# Tuning a minibinder against quinone oxidoreductase

The target is a vertebrate quinone oxidoreductase, an enzyme that reduces quinones. Its binding site is an exposed strand flanked by helices and loops.

Target sequence: MATRQKLMRAVRVFEFGGPEVLKLQSDIAVPIPKDHQVLIKVHACGVNPVETYIRSGTYSKKPLLPYTPGSDVAGVIEAVGDNASAFKKGDRVFTSSTISGGYAEYALAADHTVYKLPEKLDFKQGAAIGIPYFTACRALIHSARVKAGESVLVHGASGGVGLAACQIARAYGLKVLGTAGTEEGQKIVLQNGAHEVFNHREVNYIDKIKKYVGEKELM

Starting 93-residue binder: MIAFIVALNGGILIPFIPAIPLSALDSLPPDEREEFEDDVESFRRLLESFAEDAESPEARRDLREALREMDERLANPKEDSPLVFPVDYRPRQ

The two are predicted to dock like this:
């Protein structure tokens, strides 16, 4: 007789369609990680516009049905496969590429797609890190070798990726400038780590940025 | 929706990190597509302005290459990966 598996809640999609096709189920088996896989207890899962396109069936790469949505996950390692030795239970991690889907209490991911979450970031920030943002953060760390107090500009910063970029740059000791296209966006960007924010729909916003940067140089 | 990162003192330029795959742009609602196009145009103007002000020929070349790469990916949206063009945008004088 097979040993009973632990069960979890997960969102399942059985057919492509509108939001009504999202079904919360409570009887989904918690996956067991194979070699080179890890099992993540999900603390946060990002919500991306691309997920609505996949659910509706208009995205060019269609998943097999049924599936669980969500590729951007941050959480805590619950278990590791035999050859996933870079990780251990309790590690805080994030990924942008789940195997089993992130709209669930637990998610599988391949160990090579998983990264340790920096101590200064919380799980919501980790789930906002996509592969593009991770690459940008790696470029900041490796290419510029910037000193604390140097400045970065995050353009279009009021979305989830931009807010995470502001917080990561702030955590690395950088001075953070942001832009947003609305007053509400400007407020949110300031609340999430930016030292100064500009409205990029203003005709003169570039001149304002240059003036601000020039004033900092004189100091 | 879209985040571009420019390192002002360290010279890192990350010209494009879209919130959606570029191949899905035709599926956006009209207001979201208009917002995306506005954000791209404002960022293009920013990069052009920095290229005009850059004192280093290398920095100007790298900024203009970033513009070319951004426009190419928008015109031929196959796969979405970030472009990283580290550019030292510091006045030399």
């Amino acid at each position: 007789m097979a040993t009973r598996q632990k069960l979890m809640r997960a969102v399942r999609v059985f057919e492509f369609g509108g939001p009504e096709v999202l079904k919360l189920q409570s009887d989904i088996a918690v996956p067991i990680p194979k070699d080179h896989q890890v099992l993540i207890k999900v603390h946060a899962c990002g919500v991306n516009p691309v997920e609505t396109y996949i659910r509706s069936g208009t995205y060019s790469k269609k998943p097999l049905l049924p599936y669980t949505p969500g590729s951007d996950v941050a959480g805590v390692i619950e278990a590791v496969g035999d050859n996933a030795s870079a990780f251990k239970k309790g590690d805080r991690v994030f990924t942008s590429s789940t195997i089993s889907g992130g709209y669930a209490e637990y998610a599988l991911a391949a160990d090579h797609t998983v990264y340790k979450l920096p101590e200064k970031l919380d799980f919501k920030q980790g789930a906002a890190i996509g592969i593009p943002y991770f690459t940008a953060c790696r470029a900041l760390i490796h290419s510029a070798r910037v000193k604390a107090g140097e400045s970065v500009l995050v353009h279009g910063a009021s979305g989830g990726v931009g807010l995470a970029a502001c917080q990561i740059a702030r955590a690395y000791g950088l001075k953070v400038l942001g832009t947003a296209g609305t007053e509400e966006g400007q407020k949110i960007v300031l609340q999430n780590g930016a030292h100064e924010v500009f409205n990029h729909r203003e005709v003169n916003y570039i001149d304002k940025i240059k003036k601000y940067v020039g004033e900092k140089e004189l100091m | 929706m879209i985040a571009f990162i420019v390192a002002l003192n360290g010279g890192i330029l990350i010209p494009f990190i879209p919130a959606i795959p570029l191949s899905a742009l035709d599926s956006l609602p009209p207001d979201e597509r208009e917002e995306f196009e506005d954000d791209v145009e404002s960022f293009r103007r920013l990069l052009e302005s920095f290229a005009e002000d850059a004192e280093s020929p290398e920095a100007r070349r790298d900024l203009r290459e970033a513009l070319r790469e951004m426009d190419e990916r928008l015109a031929n949206p196959k796969e979405d990966s970030p472009l990283v063009f580290p550019v030292d945008y510091r006045p030399r004088q």

Structures and binding effects here are all computed estimates, not measurements.

The binder's first strand pairs with target Ser151 to His155, while its second helix lies along target His200 to Lys210. Each design is compared with the template, the best binder so far. Swaps always refer to the binder.

## F43V and R45T

Binder Phe43 rests against target His155, and Arg45 grazes target Ile206. Together, the swaps make predicted binding much weaker. No reliable pose emerges. Losing the aromatic ring may hurt, as may placing two β-branched residues in a helix.

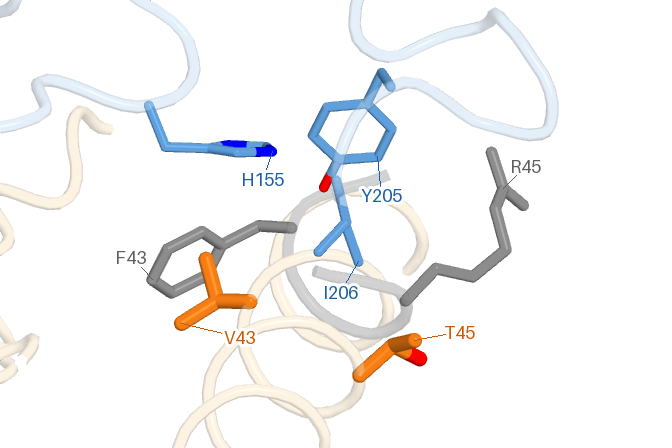
R45T and F43V near target His155, Tyr205 and Ile206, with old side chains gray, new ones orange and target residues blue. Only one of the repeated predictions is pictured each time, with dashes for its possible hydrogen bonds; the text counts only contacts that most of the models share.

## I5W and V6I

Binder Ile5 nestles among target Tyr133, Leu140 and Val154, while Val6 pairs backbones with target Leu153. Put simply, the swaps are predicted to loosen the binder's grip. Its placement becomes uncertain. Tryptophan may be too bulky here, though neither swap is tested alone.

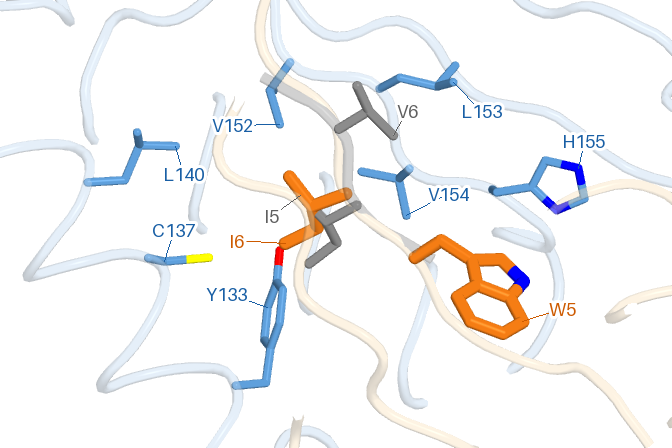
I5W and V6I near target Tyr133, Leu140, Leu153 and Val154.

## A19I, F50L, D53E and V84E

Binder Phe50 leans on target Lys210, which forms a salt bridge with Asp53. Val84 brushes target Ala139, and Ala19 has no lasting contact. In a word, the prediction is worse.

The pose shifts. Ile19 reaches target Pro132 and Glu53 keeps the bridge, but Leu50 only skims target Leu218 and Glu84 finds no partner. Reduced packing at position 50 may contribute.

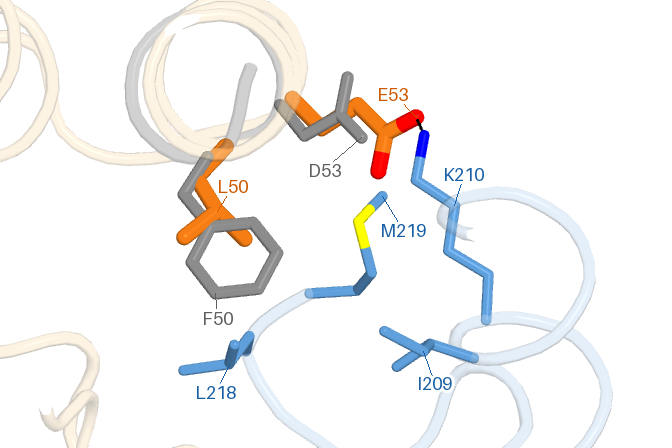
D53E and F50L near target Lys210, Leu218 and Met219.

## L28N and R45Q

Binder Leu28 sits against target Tyr53, and Arg45 lightly touches target Ile206. Following these swaps, modelled binding is greatly reduced. There is no dependable pose. Polar asparagine may suit the tyrosine ring poorly, or Arg45 may matter more than its contact suggests.

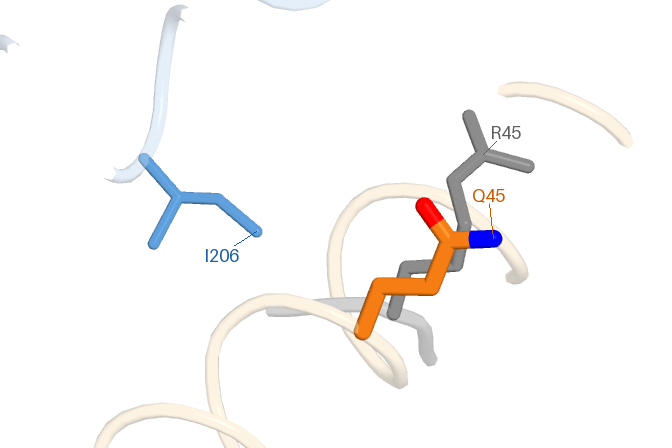
R45Q near target Ile206.

## L46E

Binder Leu46 fits between target Leu153 and Ile206. L46E makes predicted binding weaker, and no convincing pose remains. This single swap probably fails because a charge must shed water to enter a hydrophobic patch.

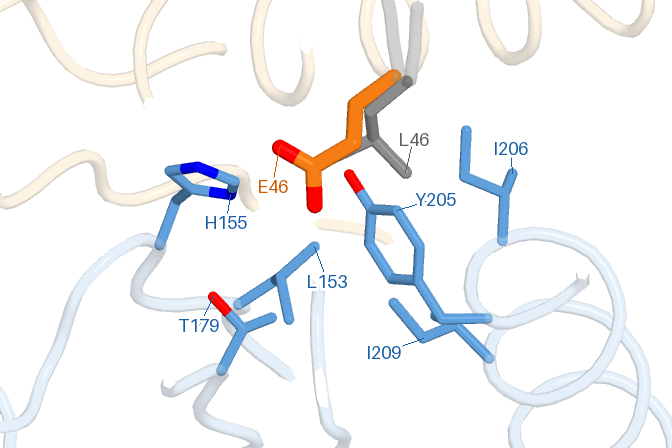
L46E near target Leu153, Tyr205, Ile206 and Ile209.

## F4L, I5T, P21E and L46K

Binder Phe4 packs and pairs backbones with target His155, and Pro21 touches target Val50. Ile5 and Leu46 occupy their hydrophobic patches. Put simply, this design is expected to stick far less tightly.

The model cannot place it confidently. Lys46 may pay the same burial penalty as glutamate, but the other swaps also give up hydrophobic surface.

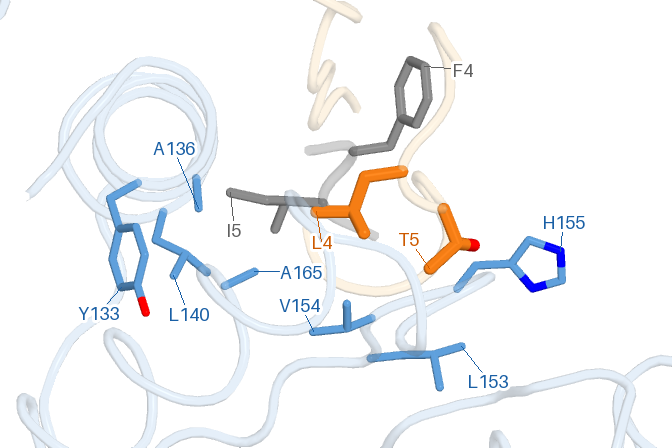
F4L and I5T near target Tyr133, Leu140, Val154 and His155.

## L8F

Binder Leu8 pairs backbones with target Ser151 and lies against that residue, Leu153 and Leu177. The one-word prediction is better, and L8F enters the template.

Phe8 keeps the pairing and trades target Leu177 for Val213. As the pose shifts, binder Asn9 gains target Val146 and Phe16 gains target Ala136. The broader ring probably covers this hydrophobic surface more fully.

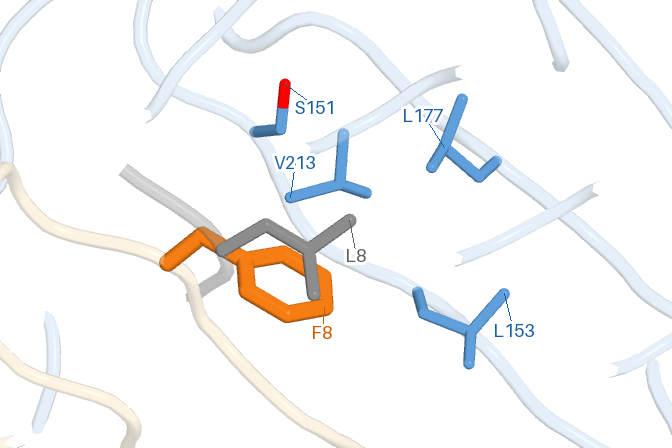
L8F near target Ser151, Leu153, Leu177 and Val213.

## E79G and S81T

In a binder loop, Glu79 hydrogen-bonds to target Tyr59, while Ser81 has no regular partner. Following the swaps, predicted binding drops sharply.

Neither new residue holds a contact, and binder Ser42 stops packing against target Tyr205. Glycine removes the hydrogen bond and may loosen the loop.

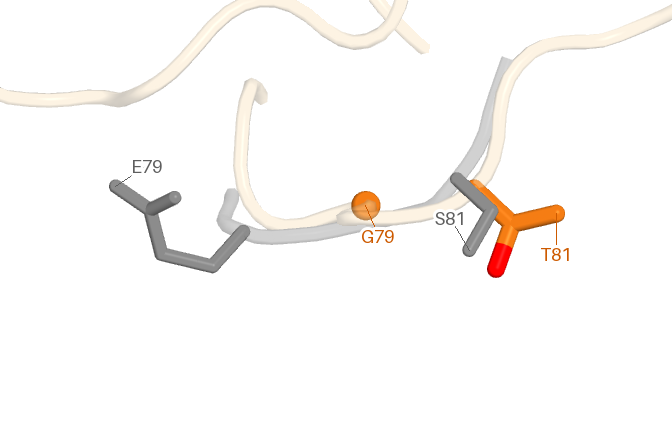
E79G and S81T, with the old binder laid onto the new pose and no target residue close enough to draw.

## V6F, S49W, D53E and P82F

Binder Val6 pairs with target Leu153, and Pro82 meets target Pro132. Ser49 touches target Ile206 and hydrogen-bonds to Lys210, the salt-bridge partner of Asp53. These swaps make computed binding much weaker. No trustworthy pose results, perhaps because three new aromatic side chains crowd the interface.

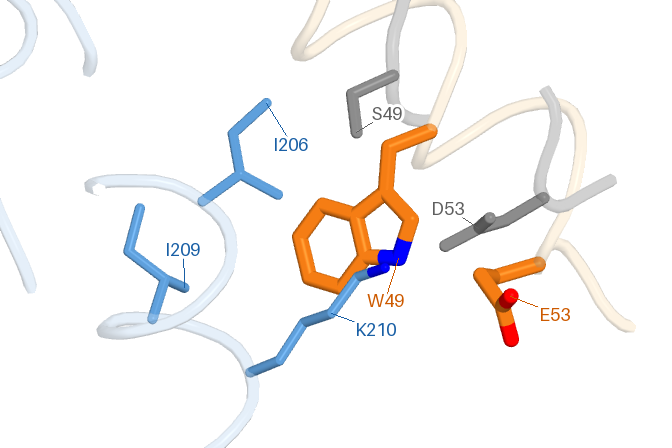
S49W and D53E near target Ile206, Ile209 and Lys210.

## D38E

Binder Asp38 forms a salt bridge with target Arg201. Put simply, D38E is predicted to make the binder stick less tightly.

The bridge survives and binder Pro21 regains target Val50, so the contacts do not explain the decline.

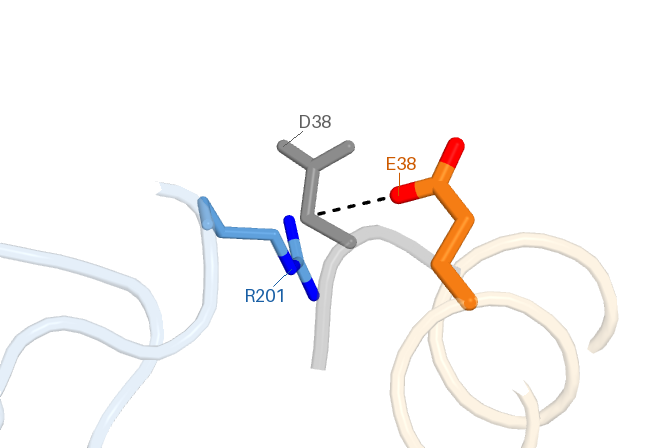
D38E beside target Arg201.

## A7V, N9K, F16W and D39N

Binder Ala7 touches target Leu140, and Phe16 touches target Ala136. Asn9 rests on target Val146 and hydrogen-bonds to the Ala144 backbone. Asp39 hydrogen-bonds to target His155 and His200. Summed up in a word, predicted binding is better, so all four join the template.

Val7 packs against target Val146. Lys9 hydrogen-bonds to the backbone of target Ala144 and Arg145 and forms a salt bridge with Glu150. Asn39 bonds to and rests on target His155, while Trp16 has no persistent contact. Lysine's reach and charge plausibly suit this loop, but no swap can take sole credit.

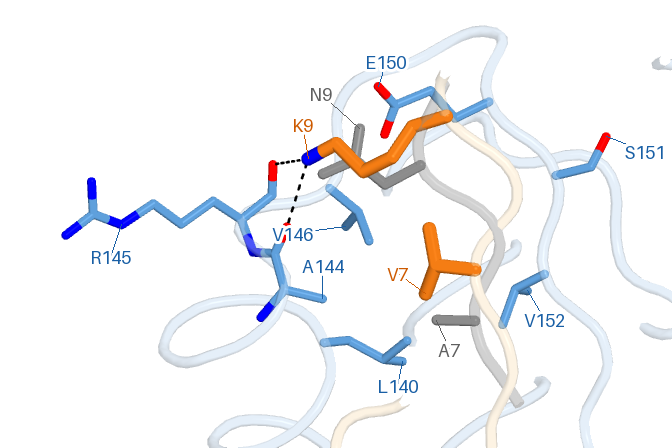
N9K and A7V near target Ala144, Arg145, Val146 and Glu150.

## V6I and R92K

Binder Val6 pairs backbones with target Leu153, while Arg92 has no stable contact. Following these swaps, modelled binding is enhanced, and both are carried forward.

Ile6 keeps the pairing, and Lys92 stays free. Binder Phe4, Val7 and Phe8 gain packing with target His155, Ala144 and Val152, respectively, although other contacts lapse, including Phe8 with target Val213. The strand may seat better. The result also suggests that tryptophan was the problem when V6I accompanied I5W.

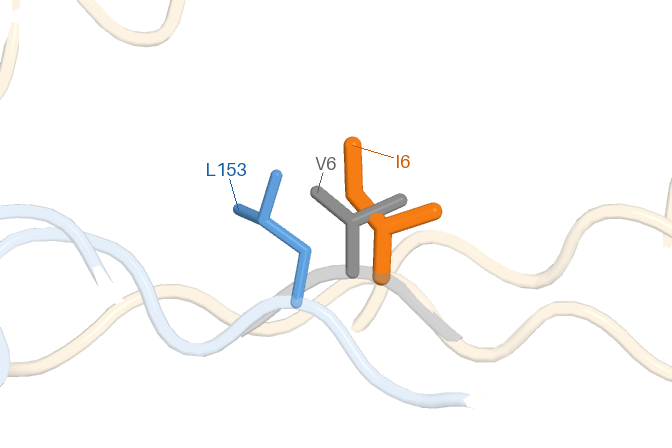
V6I beside target Leu153.

## P86R

Binder Pro86 lies in a loop with no consistent target contact. P86R makes predicted binding much weaker.

Arg86 bonds to the target's Ala144 backbone and forms a salt bridge with Glu150, both already partners of binder Lys9. The pose shifts, and binder Val7 loses target Ala144 and Val146. The new polar contacts apparently come at the expense of strand packing.

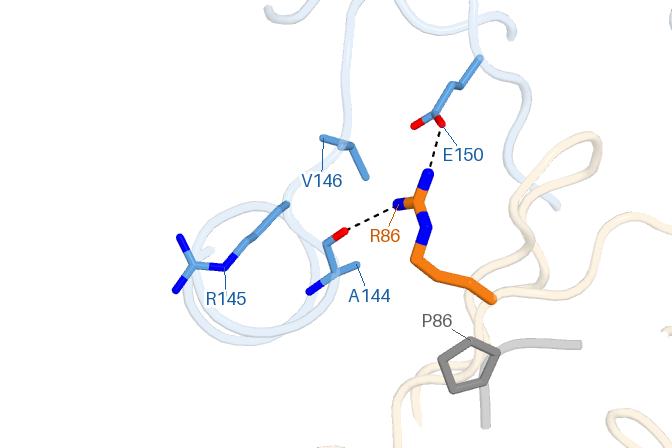
P86R near target Ala144, Arg145, Val146 and Glu150.

## I14N

Ile14, on the binder's second strand, rests against target Ala144. Put simply, I14N is expected to weaken the binder's hold.

Asn14 loses that contact, the pose moves, and binder Val7 leaves target Ala144 and Val146. Isoleucine probably supports a small hydrophobic cluster that an amide cannot.

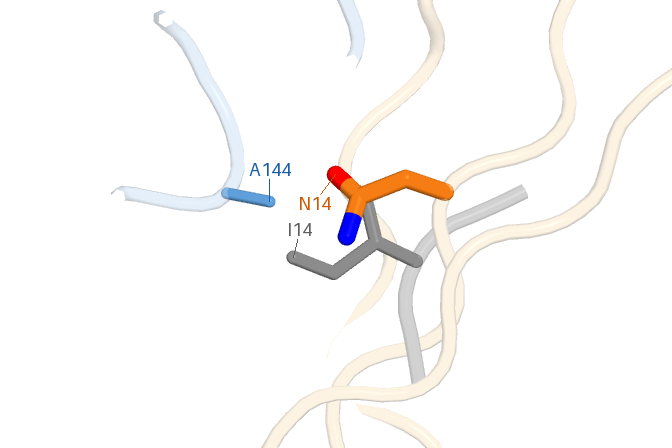
I14N near target Ala144.

## K9N, I14N, N39D and R45E

Binder Lys9 engages target Ala144, Arg145 and Glu150, and Ile14 touches target Ala144. Asn39 hydrogen-bonds to target His155 and His200, while Arg45 skims target His200, Tyr205 and Ile206. In brief, the prediction is far worse.

In a shifted pose, Asn9 merely rests on target Glu150, and Asn14 again lacks a partner. Asp39 keeps its bonds, and Glu45 grazes target Ile206. Losing the lysine's bonds may compound the cost of I14N.

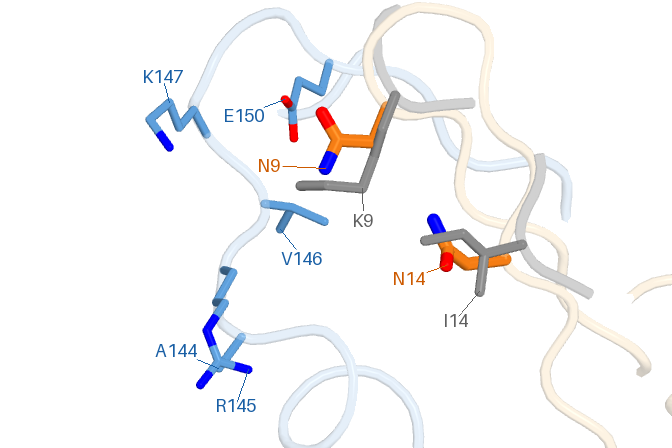
K9N and I14N near target Ala144, Arg145 and Glu150.

## F4N, V7Y, F8W and K9N

Binder Phe4 lies on target His155, Val7 on Ala144 and Val146, and Phe8 on Ser151, Val152, Leu153 and Met219. Lys9 bridges to target Glu150. Following these swaps, predicted binding is greatly reduced.

Asn4 retains only its backbone pairing. Tyr7 adds a hydrogen bond to target Glu150, but Asn9 loses the bridge. Trp8 leaves target Val152, Leu153 and Met219 for Ile209 and Val213. The pose shifts, perhaps pushed by the larger rings.

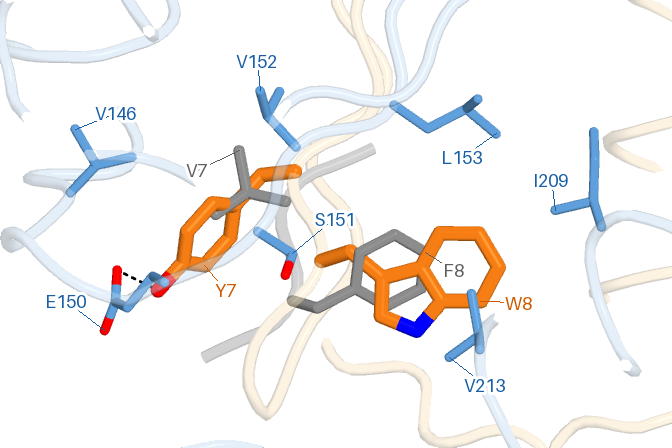
F8W and V7Y near target Val146, Glu150, Ser151, Ile209 and Val213.

## What this target wants

The best design carries V6I, A7V, L8F, N9K, F16W, D39N and R92K. It is predicted to bind far better than the starting binder, with a confidently modelled interface.

Final sequence: MIAFIIVFKGGILIPWIPAIPLSALDSLPPDEREEFEDNVESFRRLLESFAEDAESPEARRDLREALREMDERLANPKEDSPLVFPVDYRPKQ

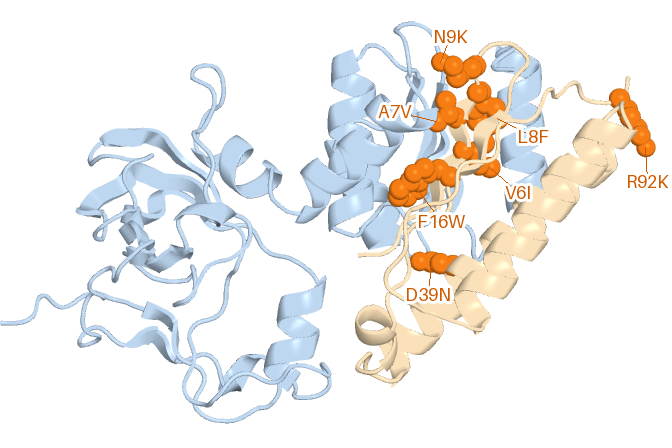
The final complex, with the target pale blue, the binder pale orange and changed side chains as orange spheres.

The predictions favor a hydrophobic binder strand paired with target Ser151 to His155, with phenylalanine at positions 4 and 8 and aliphatic residues at 5 to 7. Binder Ile14 covers target Ala144, Trp16 settles on target Thr135 and Ala139, and Lys9 supplies a positive charge for target Glu150.

Along the binder helix, they favor hydrophobic Phe43, Leu46 and Phe50, with Asn39 and Ser42 hydrogen-bonding to target His155 and His200. Binder Asp38 and Asp53 meet target Arg201 and Lys210.

The modelled results argue against charge at binder position 46, asparagine at 14, glutamate at 38 and arginine at 86. Less certainly, since these swaps came in groups, they discourage replacing Arg45 or adding still larger rings to the paired strand.